# Side-chain replacements in a nanobody against a HAD hydrolase-like protein

The target is a HAD hydrolase-like protein from Campylobacterales, possibly a single domain of it. Its site spans helices and loops, with several glutamates beside a patch of leucines and aromatic side chains.

Target sequence: MINIENIKNIIFDFDGVILDSVELKTQSFAELFKEFTKNKVQELVKYHIQNCGISRYHKIQYFFENILCEEISDKEILNYAKLYSQLTKEKI

Starting nanobody (VHH) sequence: DVQLVESGGGLVHPGGSLRLSCAASGRTFSRYNMGWFRQAPGKDREFVAAILRSDGSTYYADSVQGRFTISRDNDKNSVYLQMNSLKPEDTAVYYCAAVRAPLSFDDESQYVYWGRGTQVTVSS

The two are predicted to dock like this:
């Protein structure tokens, strides 16, 4: 049986993994859009951190339509989502 | 969606020249990075050249460096490939491709829109 100390360790390990996952996802967005200006990418990172429950597809759409004020197609969003997932996997 | 149509292919003798064109329509062309890829019979499709939307920087496969020149004209929504000193190994179907912001310009899997291709044959 897991005692209370082991449960706390597991929670910290999961919290550590969760925090690393949030950081990895943040780094993935920054790398994915590295050709854009730093302040625009920083706006996306801020939105990402404040909206952890929002899908990567919506965050990509938000970056183009709301931060850059540029149109983006569903096909392009799906392609970016694929690249984002590839970057995130590579960082694990 | 972006539609890409290649033209300018044909039959040419070794040492000759061809200029390929790729006309784009559908979305704002200036927001896309453009690439040329080629596929010879029985081989995998390979990178040829790319031109960036941001600063117009160009990149070439080693096999075509110094012989091929990629350029773009945003007013005409077109990208071009000037091919000089053509060799029989340049024989292939040439494809135009487009992407907003790839991680690697030579990775075909990152390009979103593709043309149907134009045949280039270099033969005696």
């Amino acid at each position: 049986m897991i005692n209370i100390e082991n449960i706390k360790n597991i929670i910290f390990d999961f919290d550590g993994v969760i925090l690393d996952s949030v950081e990895l996802k943040t780094q993935s967005f920054a790398e994915l859009f590295k050709e854009f200006t730093k302040n625009k990418v920083q706006e996306l990172v801020k939105y990402h951190i404040q909206n952890c429950g929002i899908s990567r597809y919506h965050k990509i759409q938000y970056f183009f339509e709301n931060i850059l004020c540029e149109e983006i197609s569903d096909k392009e969003i799906l392609n970016y989502a694929k690249l984002y997932s590839q970057l995130t996997k590579e960082k694990i | 969606d972006v539609q890409l149509v290649e033209s300018g292919g044909g039959l040419v003798h070794p040492g000759g020249s061809l200029r390929l064109s790729c006309a784009a329509s559908g979305r704002t062309f200036s927001r896309y990075n453009m690439g040329w890829f080629r596929q010879a019979p029985g081989k995998d499709r390979e990178f040829v050249a790319a031109i960036l939307r941001s600063d117009g920087s160009t990149y070439y496969a080693d096999s075509v460096q110094g012989r091929f020149t990629i350029s773009r004209d945003n007013d005409k929504n077109s990208v071009y490939l000037q091919m000089n000193s053509l060799k029989p190994e340049d024989t292939a179907v040439y494809y135009c491709a487009a992407v907003r912001a790839p991680l690697s310009f030579d990775d075909e899997s990152q390009y979103v829109y593709w043309g149907r291709g134009t045949q280039v044959t270099v033969s005696s």

All structures and effects on binding are computed estimates that no experiment has tested. Each candidate carries replacements in the parent sequence, meaning the best binder so far. Numbering runs sequentially along each chain, without an antibody scheme, and residues belong to the binder unless assigned to the target.

## Candidate 1

Would p.Thr28Val/p.Arg100Asn tighten or loosen the grip on the target?

Result: It is predicted to loosen it greatly. In CDR3, Arg100 forms salt bridges with target Glu70 and Glu76, hydrogen-bonds to the backbone of target Glu71, and rests against target Phe64 and Tyr80. Thr28, in CDR1, only grazes target Glu71. The candidate cannot be placed reliably, probably because short, neutral asparagine lacks arginine's reach and charge.

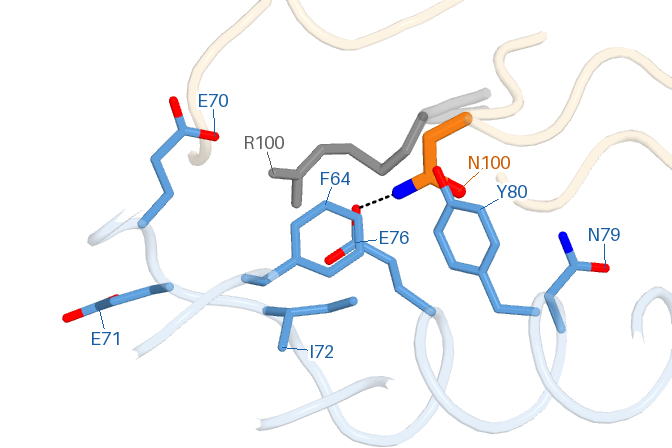
Binder p.Arg100Asn near target Glu70, Glu76 and Tyr80, with the old side chain gray, the new one orange and target residues blue. These views use one predicted model apiece and draw its polar contacts as dashes; only those that persist from model to model count as bonds in the text.

## Candidate 2

What effect does p.Leu103Phe/p.Tyr113Glu have on how well the binder recognises the target?

Result: Predicted recognition suffers. Both positions lie in CDR3, where Leu103 nestles against target Leu32, Leu83 and Leu87, and Tyr113 hydrogen-bonds to target Ser73 and Glu76. No dependable binding arrangement emerges. Glu113 may repel target Glu76, or the rigid phenylalanine may fit the leucine patch poorly.

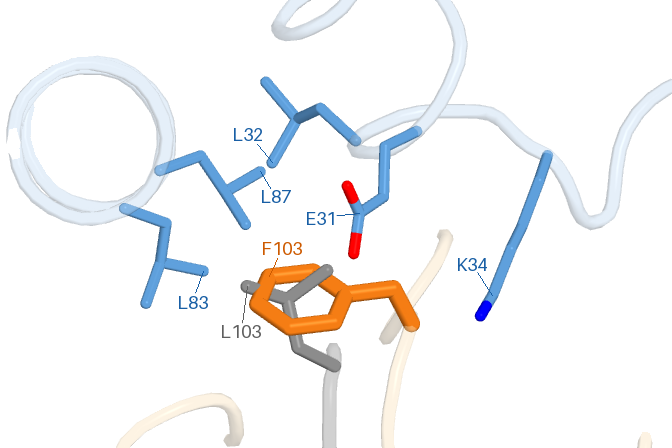
Binder p.Leu103Phe beside target Leu32, Leu83 and Leu87.

## Candidate 3

Does the p.Arg27Tyr/p.Val99Thr candidate show enhanced affinity over the parent sequence?

Result: Yes, predicted affinity is enhanced. In CDR1, Arg27's salt bridge with target Glu71 gives way to a tyrosine lying against target Glu71, Ile72 and Ser73. In CDR3, Val99 only brushes target Asn79, whereas the similarly sized but polar threonine hydrogen-bonds to it.

Either gain might outweigh the loss of Ala101's backbone hydrogen bond to target Tyr80 and Tyr113's contact with target Lys75. Both replacements are carried forward.

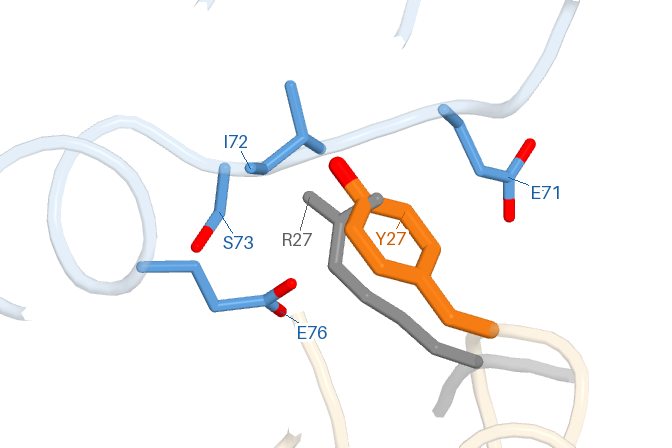
Binder p.Arg27Tyr beside target Glu71, Ile72 and Ser73.

## Candidate 4

Is the p.Arg100Gln/p.Ser109Asp candidate a stronger or weaker binder than the parent sequence?

Result: It is predicted to be much weaker. Its position on the target is uncertain, plausibly because neutral glutamine cannot reproduce Arg100's salt bridges with target Glu70 and Glu76. Ser109, in CDR3, only skims target Asn79 and Lys82, though aspartate there also adds negative charge to a binder facing an acidic site.

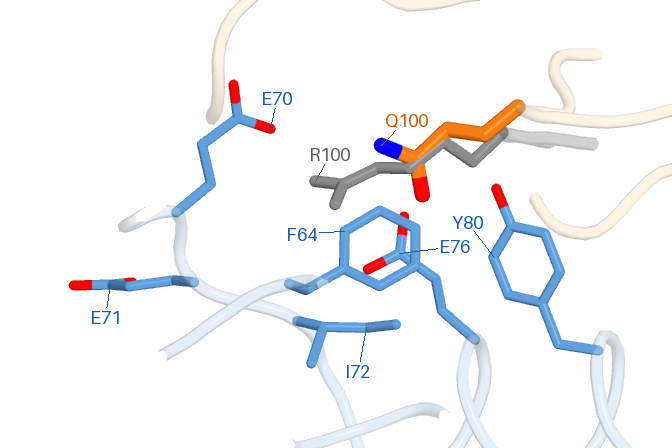
Binder p.Arg100Gln with target Phe64, Glu70 and Glu76.

## Candidate 5

How does p.Arg31Ala/p.Tyr113Val change affinity for the target?

Result: It lowers predicted affinity sharply. Arg31, in CDR1, pairs with target Glu70, and Tyr113 hydrogen-bonds to target Ser73 and Glu76. Alanine and valine side chains can make none of these bonds, which may explain why no convincing complex is found. The cost of each replacement cannot be separated.

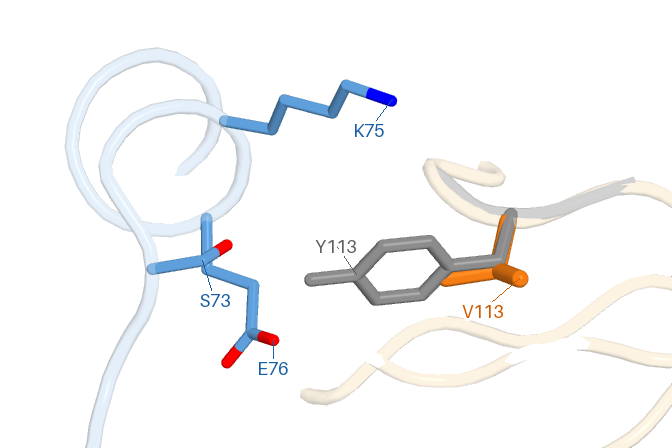
Binder p.Tyr113Val, overlaid on the parent sequence's pose, near target Ser73, Lys75 and Glu76.

## Candidate 6

What does p.Tyr27Arg/p.Pro102Leu do to affinity for the target?

Result: It leaves predicted affinity about the same. Arg27 regains its salt bridge with target Glu71 and touches target Ser73, but lacks tyrosine's contact with target Ile72. In CDR3, Pro102 has no lasting contact, and leucine just reaches target Leu83. Position 27 seems to accept either charge pairing or aromatic packing. The parent sequence stays.

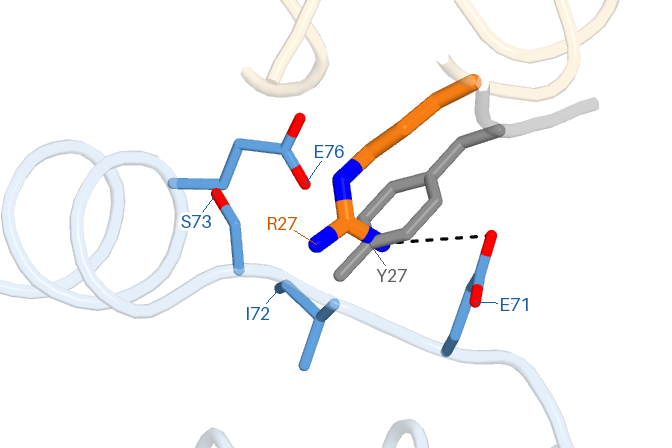
Binder p.Tyr27Arg beside target Glu71, Ile72 and Ser73.

## Candidate 7

Would p.Leu52Arg/p.Ala101Val tighten or loosen the grip on the target?

Result: It is expected to tighten it. In CDR2, Leu52 makes no consistent contact, whereas arginine forms a salt bridge with target Glu35. In CDR3, Ala101 touches only target Tyr80, while branched valine also reaches target Leu32 and Phe33, apparently filling hydrophobic space.

Elsewhere, Asp1 hydrogen-bonds to target Ser73, Ser109's backbone bonds to target Asn79, and Val112 gains packing against target Tyr80 as Arg100 loses it. Either replacement could drive the improvement, and both are kept.

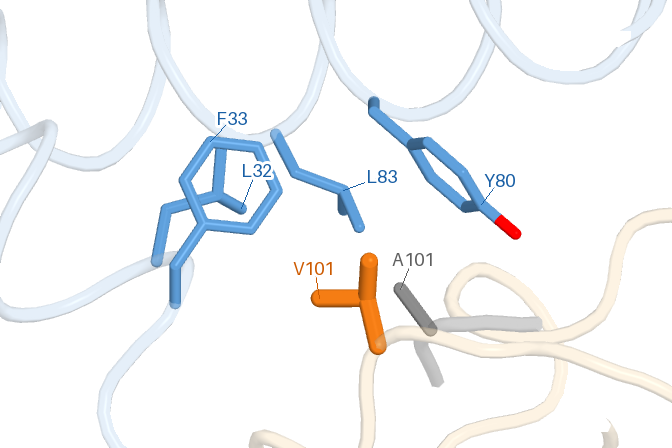
Binder p.Ala101Val among target Leu32, Phe33, Tyr80 and Leu83.

## Candidate 8

How does p.Thr28Asn/p.Val112Ile affect recognition of the target?

Result: Predicted recognition suffers badly. Neither residue at position 28 holds a steady contact, and Ile112 in CDR3 meets the same target residues as valine: Lys75, Glu76, Asn79 and Tyr80. These local contacts do not explain the drop. The extra bulk may shift the binder, since Asp1 loses target Ser73 and Tyr27 loses target Ile72 and Ser73.

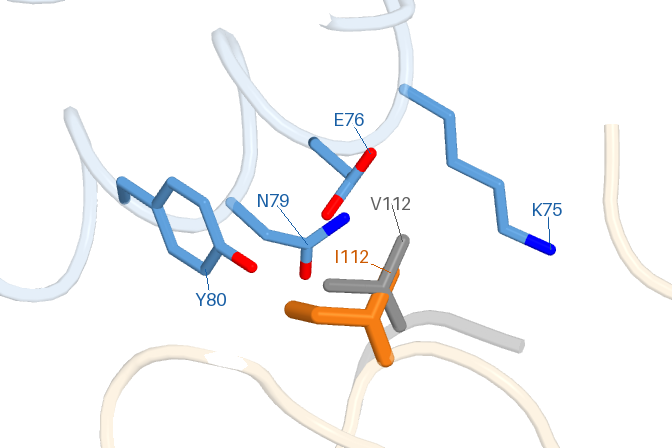
Binder p.Val112Ile with target Lys75, Glu76, Asn79 and Tyr80.

## Candidate 9

Does the p.Tyr32Ile/p.Tyr111Arg candidate show enhanced affinity over the parent sequence?

Result: No, computed affinity is greatly diminished. Tyr32, in CDR1, leans on target Glu76 and hydrogen-bonds to it, while Tyr111, in CDR3, scarcely meets target Asn79. The candidate has no trustworthy placement. Losing Tyr32's ring and hydroxyl is a likely cause, although Arg111 may contribute.

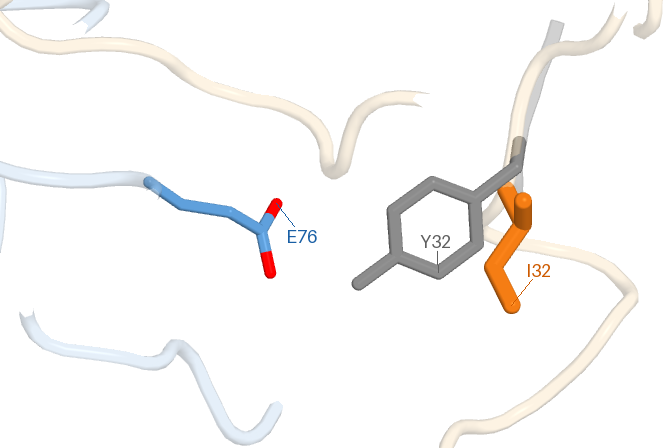
Binder p.Tyr32Ile, overlaid on the parent sequence's pose, beside target Glu76.

## Candidate 10

Is the p.Arg52Ser/p.Pro102Ala candidate a stronger or weaker binder than the parent sequence?

Result: Neither, as it is predicted to be about on par. Arg52's salt bridge and Pro102's packing, both with target Glu35, disappear. Asp1 also loses target Ser73, and Tyr27 loses target Glu71 and Ile72. The contacts do not explain this tolerance, but it suggests that Val101 matters more than Arg52 in candidate 7. The parent sequence is retained.

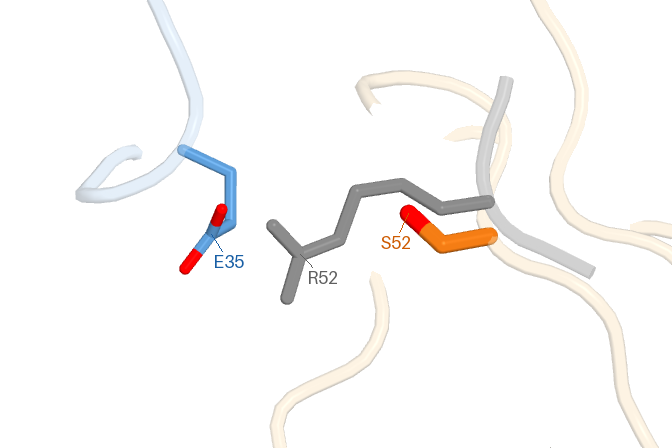
Binder p.Arg52Ser near target Glu35.

## Candidate 11

How does p.Tyr32Trp/p.Arg100His change affinity for the target?

Result: It lowers predicted affinity steeply. Both original residues engage target Glu76, and Arg100 also pairs with target Glu70. Tryptophan is bulkier than tyrosine and lacks its hydroxyl, while histidine is shorter than arginine and mostly uncharged. Disruption of this polar network could explain why the candidate finds no reliable orientation.

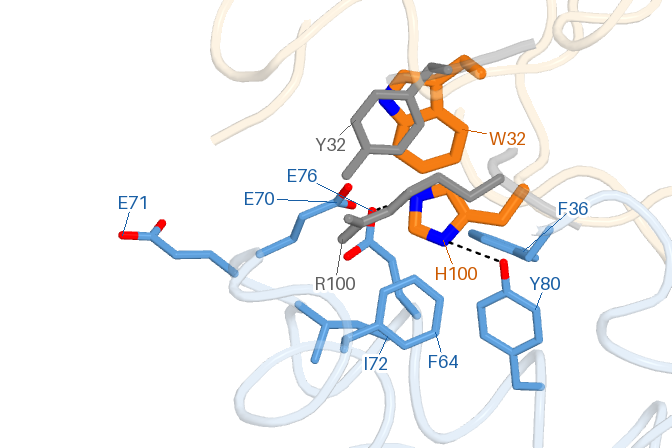
Binder p.Tyr32Trp/p.Arg100His near target Glu70, Glu76 and Tyr80.

## Candidate 12

What does p.Tyr27Ile/p.Arg100Gly do to affinity for the target?

Result: It greatly reduces expected affinity. Isoleucine replaces the ring lying along target Glu71, Ile72 and Ser73. Glycine removes the side chain bridging target Glu70 and Glu76 and may make CDR3 more flexible. The complex is uncertain, as with asparagine, glutamine and histidine at position 100, pointing to arginine's loss as the shared cause.

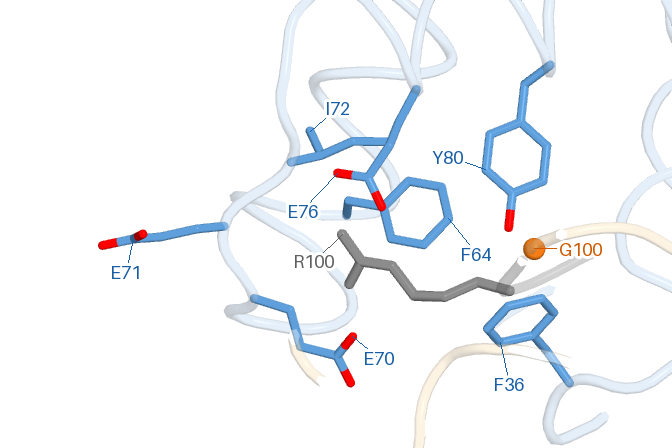
Binder p.Arg100Gly with target Phe64, Glu70 and Glu76.

## Candidate 13

Would p.Tyr27Arg/p.Val101Phe tighten or loosen the grip on the target?

Result: The modelled grip loosens greatly. Phe101 touches target Phe36 and makes a backbone hydrogen bond to target Tyr80, but forfeits valine's packing against target Leu32, Phe33 and Tyr80. Arg31's salt bridge with target Glu70 also goes. Arg27 pairs with target Glu71, as it does without evident harm in candidate 6, so phenylalanine's bulk is the likelier problem.

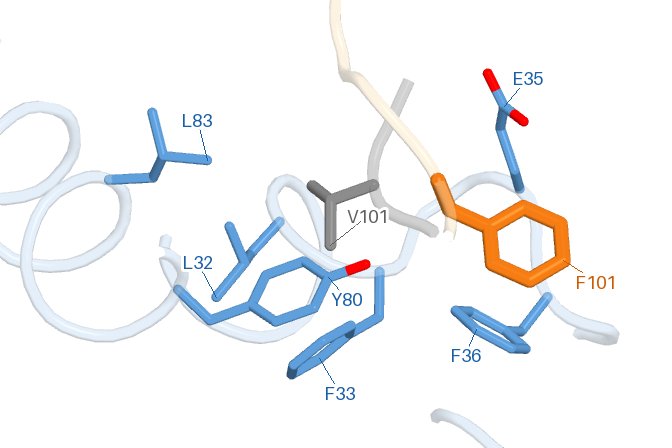
Binder p.Val101Phe among target Leu32, Phe33, Phe36 and Tyr80.

## Candidate 14

What effect does p.Ser54Asn/p.Pro102Leu have on recognition of the target?

Result: Predicted recognition improves. In CDR2, Ser54 has no stable contact, but the longer asparagine hydrogen-bonds to the backbone of target Glu35, as Arg53 now does too. Thr99 gains a bond to target Tyr80, while Tyr27 and Tyr113 lose some packing.

Leu102 only grazes target Glu35, where proline rests against it, and brings no evident gain in candidate 6. Asn54 is thus the likelier contributor, though it is not tested alone. Both replacements are carried forward.

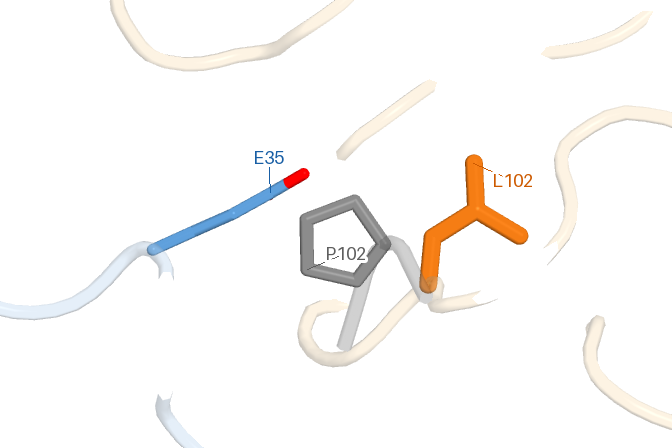
Binder p.Pro102Leu beside target Glu35.

## Candidate 15

Does the p.Arg31His/p.Val101Trp candidate show enhanced affinity over the parent sequence?

Result: No, predicted affinity is sharply diminished. His31 still touches target Glu70 but loses the salt bridge. Trp101 trades target Phe36 for target Leu83 and adds hydrogen bonds with target Leu32 and Tyr80. Meanwhile, Leu103 loses target Leu87, and Arg53 leaves target Glu35 and Phe36 for target Glu70. Despite its own contacts, the large ring may displace its neighbours, compounding the lost charge.

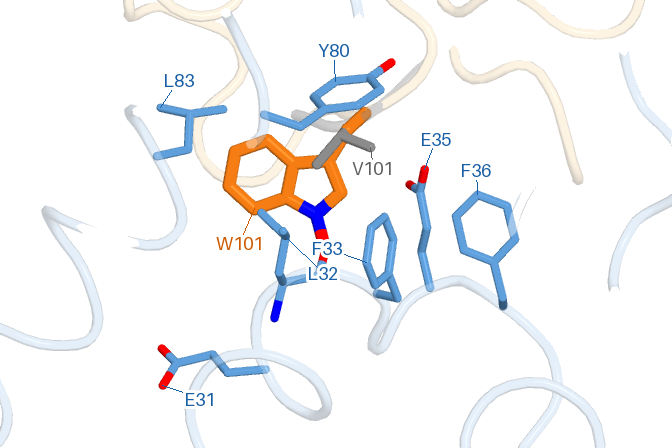
Binder p.Val101Trp among target Leu32, Phe33, Tyr80 and Leu83.

## Candidate 16

Is the p.Arg31Ala/p.Tyr32Arg candidate a stronger or weaker binder than the parent sequence?

Result: It is computed to be far weaker. Ala31 loses contact with target Glu70, and Arg32 hardly meets target Glu76, to which tyrosine hydrogen-bonds. The bonds from Tyr113 to target Glu76 and from Arg53 to target Glu35 also vanish. A positive charge apparently needs suitable geometry to help, even beside a glutamate.

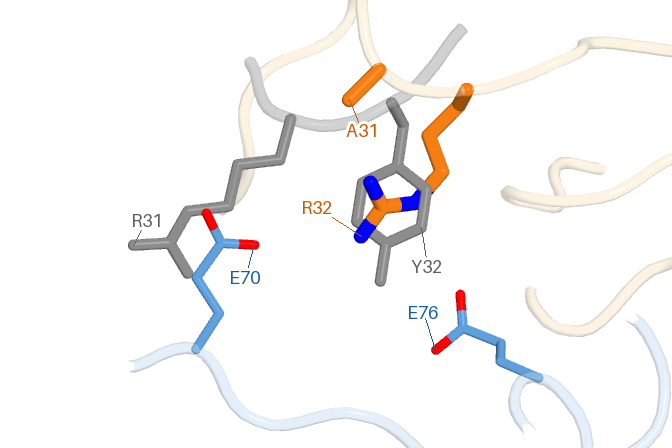
Binder p.Arg31Ala/p.Tyr32Arg near target Glu70 and Glu76.

## The resulting design

Candidate 14 is the best overall and is predicted to bind far better than the starting nanobody, with a confidently modelled interface. It carries p.Arg27Tyr/p.Leu52Arg/p.Ser54Asn/p.Val99Thr/p.Ala101Val/p.Pro102Leu.

Final sequence: DVQLVESGGGLVHPGGSLRLSCAASGYTFSRYNMGWFRQAPGKDREFVAAIRRNDGSTYYADSVQGRFTISRDNDKNSVYLQMNSLKPEDTAVYYCAATRVLLSFDDESQYVYWGRGTQVTVSS

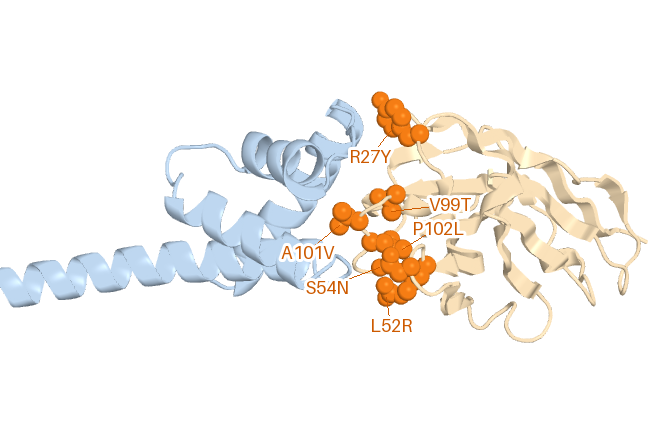
The final complex, with the target pale blue, the binder pale orange and side chains that differ from the start as orange spheres.

## What this target wants from a binder

Because replacements come in pairs, preferences at single positions are inferences. The predictions chiefly favor a polar network around target Glu70 and Glu76. Arg100 bridges both, Arg31 pairs with the former, and Tyr32 and Tyr113 hydrogen-bond to the latter. Every candidate replacing one of these binder residues fares worse.

They also favor moderately sized aliphatic side chains: Val101 against target Leu32, Phe33, Phe36 and Tyr80, Leu103 against target Leu32 and Leu87, and Val112 along the helix bearing target Asn79. Small hydrogen-bonding residues, Asn54 and Thr99, accompany gains, while positions 27, 52 and 102 appear more tolerant.

The predictions argue against shortening or neutralising Arg31 and Arg100, giving up the tyrosines at 32 and 113, placing large aromatic rings at 101, and possibly adding even a little bulk at 112.